# Substitutions in a nanobody against a phage protein

The target was a phage protein, or possibly one domain of it. Its site was largely helical, with hydrophobic side chains interspersed with acidic and basic ones.

Target sequence: MTVRYYWGKPKDIIRWYLRGTLYLSAQSRQSYIEKTGADPGNLPRLLKLLDNLDELFDSVDTDSIAVLCLRYVELLSIAETTKRTGLLAYQITAKTGKVMKKAKEIIAKA

Starting nanobody: EVQLVESGGGLVKPGGSLRLSCAASGFFIRFLSMAWFRQAPGKEREFVSAISSKGSIKYVDSVKGRFTISRDNAKNSLYLQMNSLRAEDTAVYYCAAGHYFRLSEDDVLYWGQGTLVTVSS

Structure prediction before any mutation:
Amino acid sequence: MTVRYYWGKPKDIIRWYLRGTLYLSAQSRQSYIEKTGADPGNLPRLLKLLDNLDELFDSVDTDSIAVLCLRYVELLSIAETTKRTGLLAYQITAKTGKVMKKAKEIIAKA
Amino acid sequence: EVQLVESGGGLVKPGGSLRLSCAASGFFIRFLSMAWFRQAPGKEREFVSAISSKGSIKYVDSVKGRFTISRDNAKNSLYLQMNSLRAEDTAVYYCAAGHYFRLSEDDVLYWGQGTLVTVSS
Repeated sequence: MTVRYYWGKPKDIIRWYLRGTLYLSAQSRQSYIEKTGADPGNLPRLLKLLDNLDELFDSVDTDSIAVLCLRYVELLSIAETTKRTGLLAYQITAKTGKVMKKAKEIIAKA
Repeated sequence: EVQLVESGGGLVKPGGSLRLSCAASGFFIRFLSMAWFRQAPGKEREFVSAISSKGSIKYVDSVKGRFTISRDNAKNSLYLQMNSLRAEDTAVYYCAAGHYFRLSEDDVLYWGQGTLVTVSS
């Protein structure tokens, strides 16, 4: 049985979150509601997802955020990320693994 | 899609002040390191200051105590307050963004087009 996520694939949601696309979408939806009085999407649900992701990523150190963006926004391989950062492969895995697991759990529950 | 736009440059006398702004669009600066670089006439572009996604700050020695970098993630903007300006601060100032811990010029992902600062008696 394939697990279905309300928001779509977790890696896509994480990428959109890290780029700020989900935040920009929330701003656009808020403006639409203010102009029209209608909420065709579920803005409160999106805002709760954003709040939970913000709480997680507020706890993540700067170096780990940088590695996460290289791996999951820019889609560099581990090998490419080692060349770009000067970090060893195990350091890249250590900086990203726990955060990605928690982020996927947040997205799955949202 | 992705854009950094600097503003606030101009002509100022030595000892004067300017405040540079950089507005980002098409992306969210919250998770990026942001920096200012500058290029004086006939010289290579050089690092001025950086601020990490968590607010850690670096300055080149020549501007310490005179320049203040800041970011406002809610406004998706980067700032440079420049006080006690000197003739050697004359340059085109560039806003820069990157994913790396260190914002060397080679690690910059996005560049602005620059704003000219002229410090002249």

Structures and binding changes alike came from computational prediction, with nothing measured at the bench. Numbering ran sequentially along each chain, not by an antibody scheme.

At the start, CDR1 lay against the target around Tyr17 and Asp54, CDR2 sat near Thr62, and CDR3 covered the helix from Ala66 to Glu74. Each round modified the incumbent, the best design so far.

## Round 1: Positions 31 and 53

Phenylalanine 31 was changed to tryptophan and serine 53 to isoleucine. Phe31 had rested against target Tyr17, Leu18, Phe57 and Ile65, while Ser53 grazed Thr62 and Ile65.

Binding with the pair was predicted to hold, and the incumbent stayed. Trp31 kept the same partners and Ile53 settled against target Ile65, while hydrogen bonds were both gained and lost elsewhere. This hydrophobic patch apparently had room for larger side chains, without a net reward.

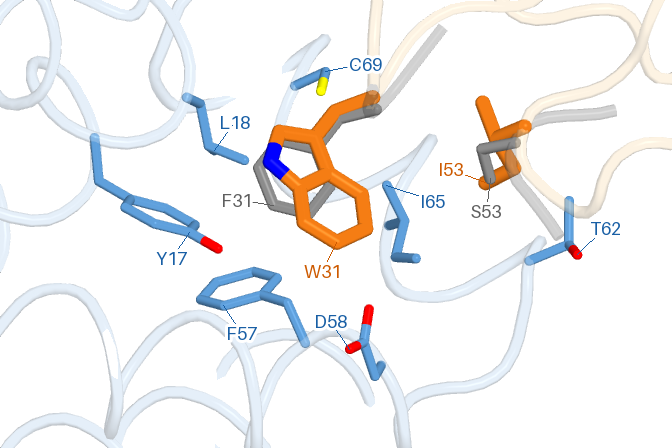
Phenylalanine 31 to tryptophan and serine 53 to isoleucine, with old side chains gray, new ones orange, and target residues including Tyr17, Phe57 and Ile65 blue. Dashes in these pictures mark polar contacts in a single prediction; the text goes by what most predictions agree on, which may be fewer bonds.

## Round 2: Positions 28 and 31

Phenylalanine 28 went to glutamate and phenylalanine 31 to tyrosine. Phe28 had covered target Gly20 and Tyr23 and shared a backbone hydrogen bond with Arg19; Phe31 occupied the hydrophobic patch.

Under these substitutions, predicted binding was worse, and no reliable pose emerged. Burying a carboxylate or a hydroxyl against nonpolar surface could have been costly, but the two effects were inseparable.

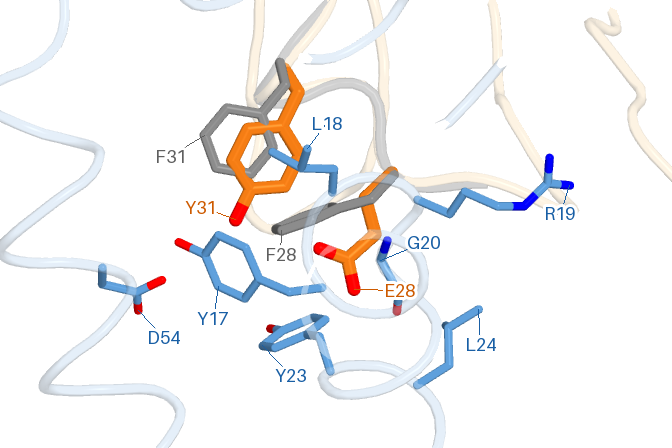
Phenylalanine 28 to glutamate and phenylalanine 31 to tyrosine, overlaid on the earlier pose near target Tyr17, Leu18 and Tyr23.

## Round 3: Positions 54 and 100

Lysine 54 went to threonine and tyrosine 100 to arginine. Lys54 had hydrogen-bonded to the target backbone at Phe57, Asp58 and Val60 and leaned on Thr62. Tyr100 lay against target Leu70 and Thr85.

The variant was computed as likely looser than the incumbent, and its placement was uncertain. Threonine's shorter reach or a new charge beside the target's leucine might have been responsible.

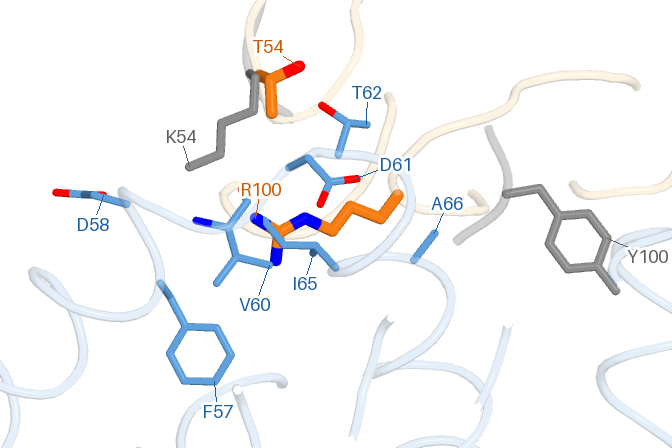
Lysine 54 to threonine and tyrosine 100 to arginine, overlaid on the earlier pose near target Phe57, Thr62 and Ala66.

## Round 4: Positions 99 and 100

Histidine 99 went to tyrosine and tyrosine 100 to serine. His99 had touched target Cys69, Leu70 and Glu74, hydrogen-bonding to the glutamate; Tyr100 covered Leu70 and Thr85.

By prediction this was probably a neutral change, and it was not kept. Tyr99 preserved the histidine's contacts and added target Ala66, whereas Ser100 made no lasting contact. The larger ring at 99 may have offset the ring lost next door.

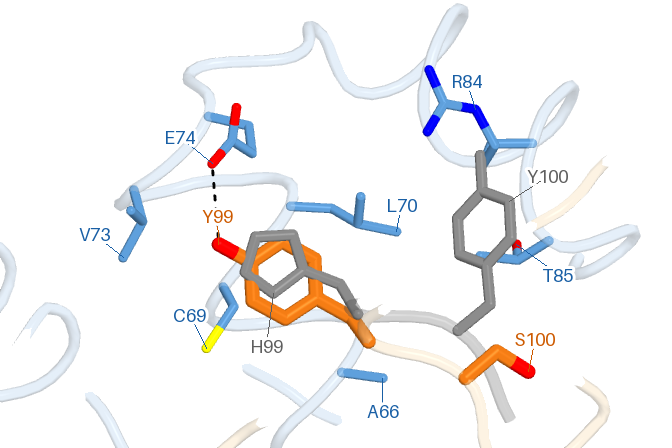
Histidine 99 to tyrosine and tyrosine 100 to serine, with target Ala66, Leu70, Glu74 and Thr85.

## Round 5: Positions 28 and 52

Phenylalanine 28 went to leucine and serine 52 to aspartate. Phe28 had lain over target Gly20 and Tyr23, and Ser52 only brushed Thr62.

Binding with the pair was predicted to improve, making this the incumbent. Leu28 retained that packing and the backbone bond to target Arg19. Asp52 rested against target Thr62, and nanobody Leu109 now reached target Glu74. An aromatic ring thus seemed dispensable at 28, though neither substitution could be credited alone.

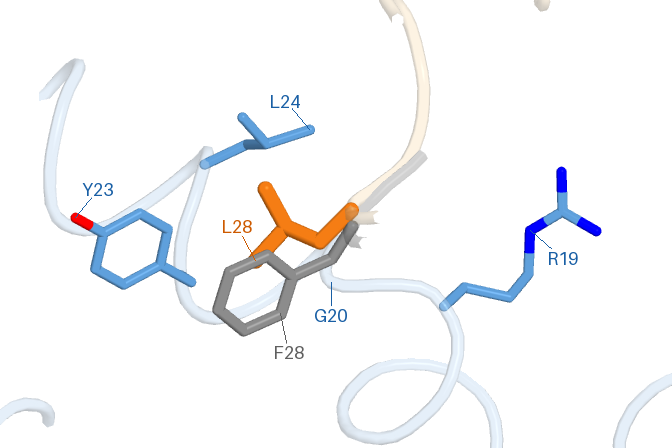
Phenylalanine 28 to leucine, with target Arg19, Gly20, Tyr23 and Leu24.

## Round 6: Positions 28 and 30

Leucine 28 went to glutamine and arginine 30 to isoleucine. Leu28 had covered target Gly20 and Tyr23, while Arg30 formed salt bridges with Asp54 and Asp58.

Under these substitutions, predicted binding was far worse, with no dependable pose. Both plausibly mismatched their surroundings: an amide replaced nonpolar packing, and a hydrocarbon could not pair with carboxylates.

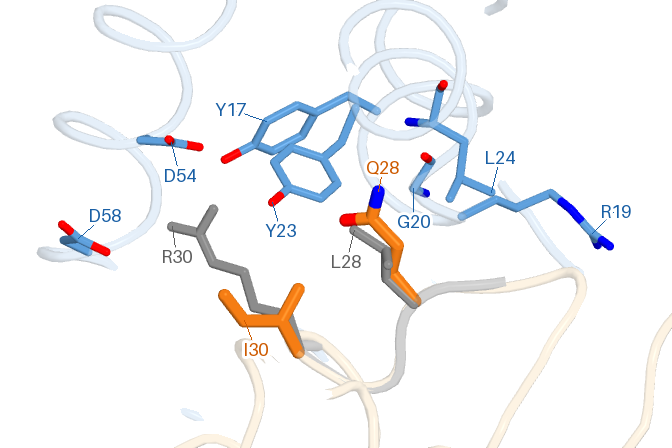
Leucine 28 to glutamine and arginine 30 to isoleucine, overlaid on the earlier pose near target Tyr23, Asp54 and Asp58.

## Round 7: Positions 53 and 54

Serine 53 went to tyrosine and lysine 54 to glutamine. Ser53 had skimmed target Thr62 and Ile65, and Lys54 bonded to the backbone of target Phe57, Asp58 and Val60.

The variant was predicted to be far looser than the incumbent and could not be placed with confidence. Tyrosine may have crowded the interface, or neutral glutamine may have served the backbone carbonyls less well than lysine's ammonium group.

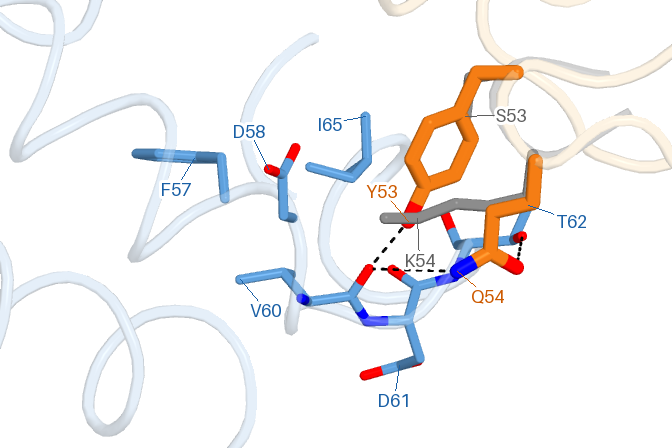
Serine 53 to tyrosine and lysine 54 to glutamine, with target Phe57, Asp58, Val60 and Thr62.

## Round 8: Positions 99 and 102

Histidine 99 went to valine and arginine 102 to tyrosine. His99 had spanned target Ala66, Cys69, Leu70 and Glu74, while Arg102 hydrogen-bonded to the backbone of target Arg84.

The prediction pointed to a much worse binder. Val99 kept Ala66 and Leu70 but lost Cys69 and Glu74, including the hydrogen bond. Tyr102 bonded to target Thr85's backbone, and nanobody Lys54 released Phe57. Short, nonpolar valine was a plausible cause, though it was not tested alone.

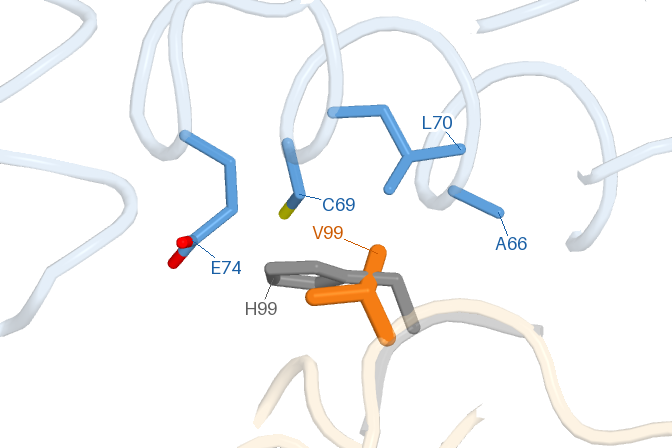
Histidine 99 to valine, with target Ala66, Cys69, Leu70 and Glu74.

## Round 9: Position 30

Arginine 30, the salt-bridge partner of target Asp54 and Asp58, was changed to asparagine.

Binding with asparagine was predicted to worsen. Asn30 held no stable contact, suggesting that a short, neutral amide could not replace a long cation at this acidic patch.

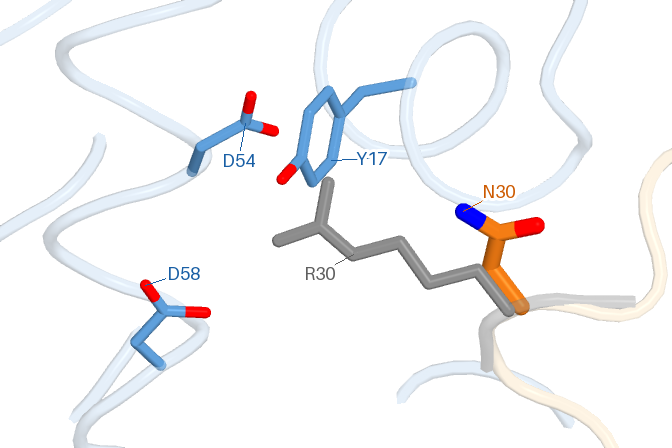
Arginine 30 to asparagine, with target Tyr17, Asp54 and Asp58.

## Round 10: Positions 106 and 107

Aspartate 106 went to glutamate and aspartate 107 to leucine. Asp106 had no regular partner on the target, and Asp107 only grazed its Arg84.

Under the pair, computed binding was far worse, and the pose was unresolved. Such slight contacts hardly explained the drop; losing a negative charge near Arg84 or reshaping CDR3 might have contributed.

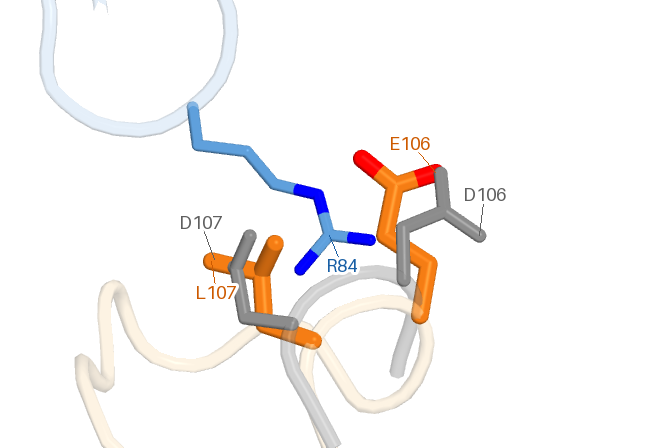
Aspartate 106 to glutamate and aspartate 107 to leucine, with target Arg84.

## Round 11: Position 30

Arginine 30, still paired with target Asp54 and Asp58, was changed to histidine.

The variant was modelled as likely looser than the incumbent. His30, like asparagine, found no consistent partner. Shorter than arginine and mostly uncharged at neutral pH, it presumably could not engage the aspartates.

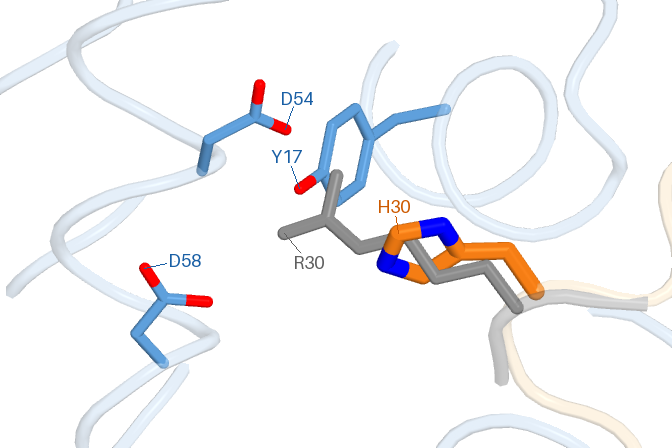
Arginine 30 to histidine, with target Tyr17, Asp54 and Asp58.

## Round 12: Position 53

Serine 53, in glancing contact with target Thr62 and Ile65, was changed to lysine.

The prediction indicated a much worse binder, without a trustworthy pose. Since isoleucine had been tolerated in round 1, lysine's length or its charge, next to nanobody Lys54 and target Ile65, seemed the likelier problem than the loss of serine.

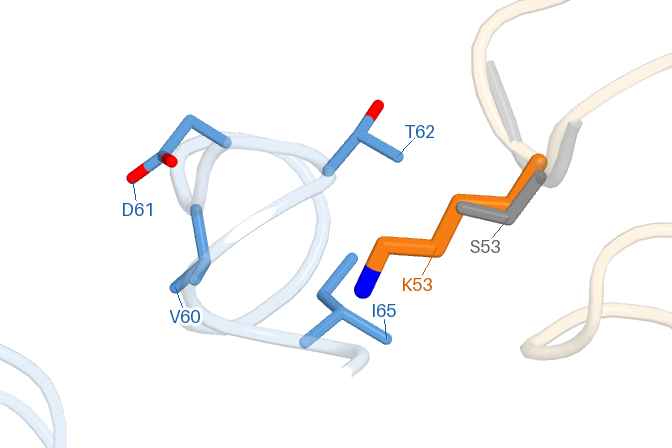
Serine 53 to lysine, overlaid on the earlier pose near target Val60, Asp61, Thr62 and Ile65.

## Round 13: Position 100

Tyrosine 100, which in this incumbent rested on target Ala66 and Thr85, was changed to asparagine.

Binding with asparagine was predicted to worsen sharply, leaving the pose uncertain. Lost ring packing was a reasonable explanation. Serine had been tolerated here in round 4, but alongside a new tyrosine at 99 that may have compensated.

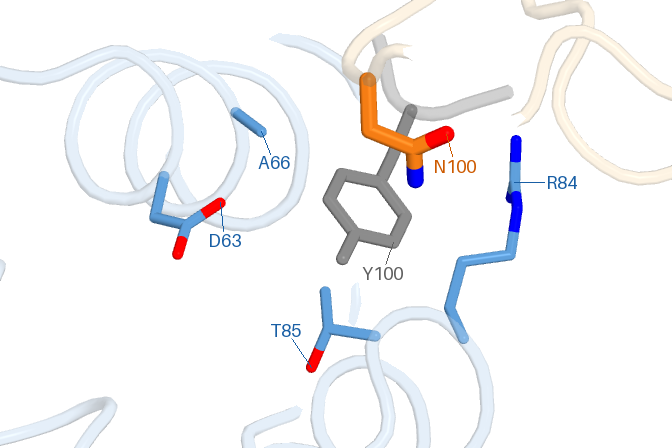
Tyrosine 100 to asparagine, with target Asp63, Ala66, Arg84 and Thr85.

## Round 14: Position 103

Leucine 103, a CDR3 residue without sustained target contact, was changed to glycine.

Under this substitution, predicted binding was better, and the variant became the incumbent. Gly103 made no sustained contact either, although nanobody Leu28 gained packing against target Leu24. Local contacts did not explain the gain; glycine may have let the loop adopt a more suitable conformation.

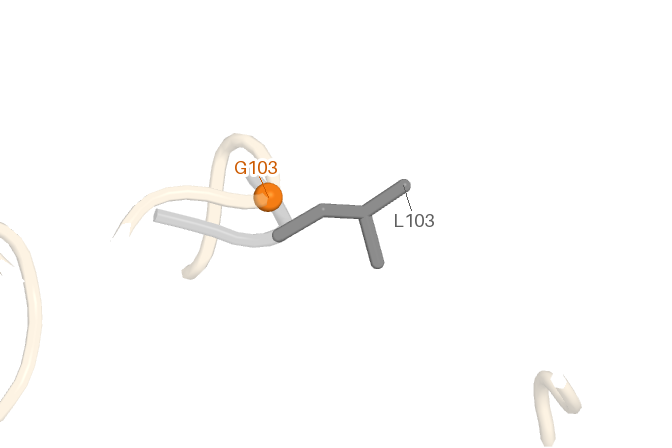
Leucine 103 to glycine, with no target residue near enough to be drawn.

## Round 15: Positions 28 and 30

Leucine 28 went back to phenylalanine, and arginine 30 to glutamate. Leu28 had touched target Gly20, Tyr23 and Leu24, while Arg30 bridged Asp54 and Asp58 and hydrogen-bonded to Tyr17.

The variant was computed to be far looser than the incumbent, with no credible placement. Phenylalanine had been accommodated earlier, so repulsion between Glu30 and the target's aspartates was the likelier cause, though not an isolated one.

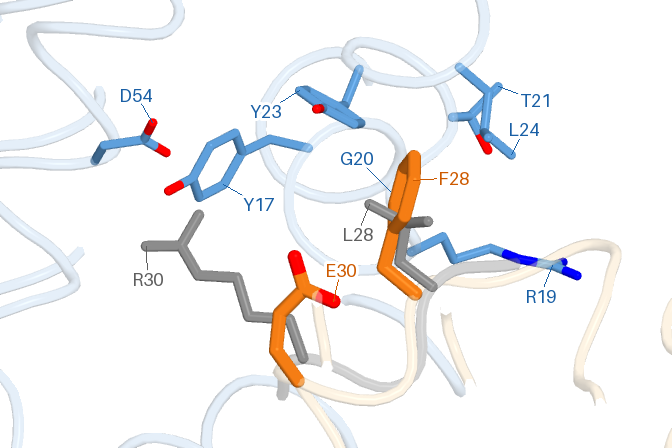
Leucine 28 to phenylalanine and arginine 30 to glutamate, overlaid on the earlier pose near target Tyr17, Tyr23 and Asp54.

## Round 16: Position 102

Arginine 102, now lying against target Thr85, was changed to aspartate.

By prediction this was probably a worse binder. Asp102 had no persistent contact, and nanobody Tyr100 slipped off target Ala66. Aspartate was perhaps too short to reach Thr85, with consequences for the neighboring part of the loop.

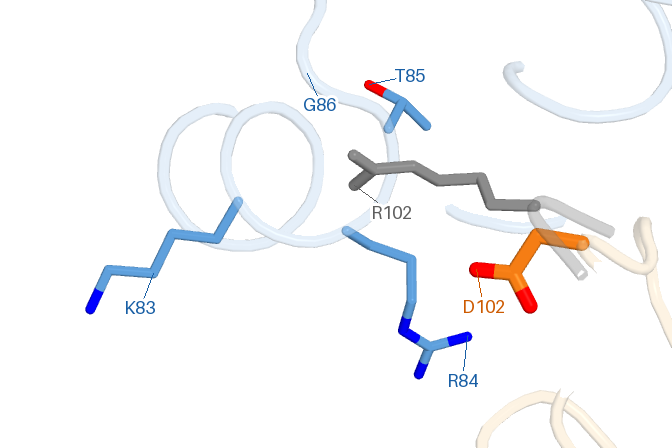
Arginine 102 to aspartate, with target Lys83, Arg84, Thr85 and Gly86.

## Round 17: Positions 98 and 109

Glycine 98 went to serine and leucine 109 to tyrosine. Gly98 had lacked a stable contact, and Leu109 leaned on target Glu74.

Binding with the pair was predicted to improve, and both were kept. Ser98 hydrogen-bonded to target Arg84, and Tyr109 stayed against Glu74. Nanobody His99 gained target Val73, while Tyr100 regained Leu70 and formed a backbone hydrogen bond with Arg84. In CDR2, Asp52 left target Thr62, and Lys54 lost its bonds to Asp58 and Val60. A better-seated CDR3 apparently outweighed those losses, though the substitutions' shares were unknown.

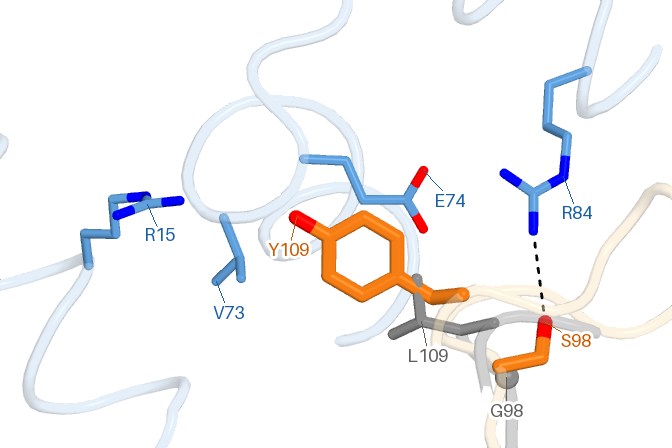
Glycine 98 to serine and leucine 109 to tyrosine, with target Arg15, Val73, Glu74 and Arg84.

## The best design and the target's preferences

The round 17 variant ranked best, carrying Leu28, Asp52, Ser98, Gly103 and Tyr109. Its predicted binding was far better than the start's, and its interface was modelled with confidence.

Final nanobody: EVQLVESGGGLVKPGGSLRLSCAASGFLIRFLSMAWFRQAPGKEREFVSAIDSKGSIKYVDSVKGRFTISRDNAKNSLYLQMNSLRAEDTAVYYCAASHYFRGSEDDVYYWGQGTLVTVSS

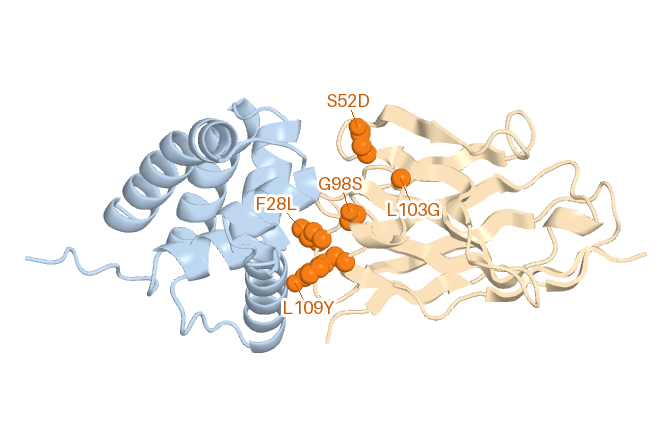
The whole final complex, with the target pale blue, the nanobody pale orange, and side chains differing from the start as orange spheres.

In CDR1, the predictions favored a long cation between hydrophobic residues. Arg30 paired with target Asp54 and Asp58, and every variant replacing it fared worse. Leucine at 28 suited the surface around target Tyr23, and a nonpolar aromatic at 31 suited Tyr17, Leu18 and Ile65.

In CDR3, they favored a hydrogen-bonding ring at 99 facing target Glu74, tyrosine at 100 over Leu70 and Thr85, arginine at 102 by Thr85, and glycine at 103. Ser98 and Tyr109 were favored as a pair. Target Arg84 ended up with polar partners, including Ser98 and a salt bridge from nanobody Asp107.

In CDR2, the best design retained Ser53 and Lys54, although the lysine's backbone hydrogen bonds appeared dispensable. The predictions argued most directly against shorter neutral residues at 30, lysine at 53, asparagine at 100 and aspartate at 102. Paired substitutions also cautioned against polar residues at 28, tyrosine at 53, valine at 99 and removing the negative charge at 107.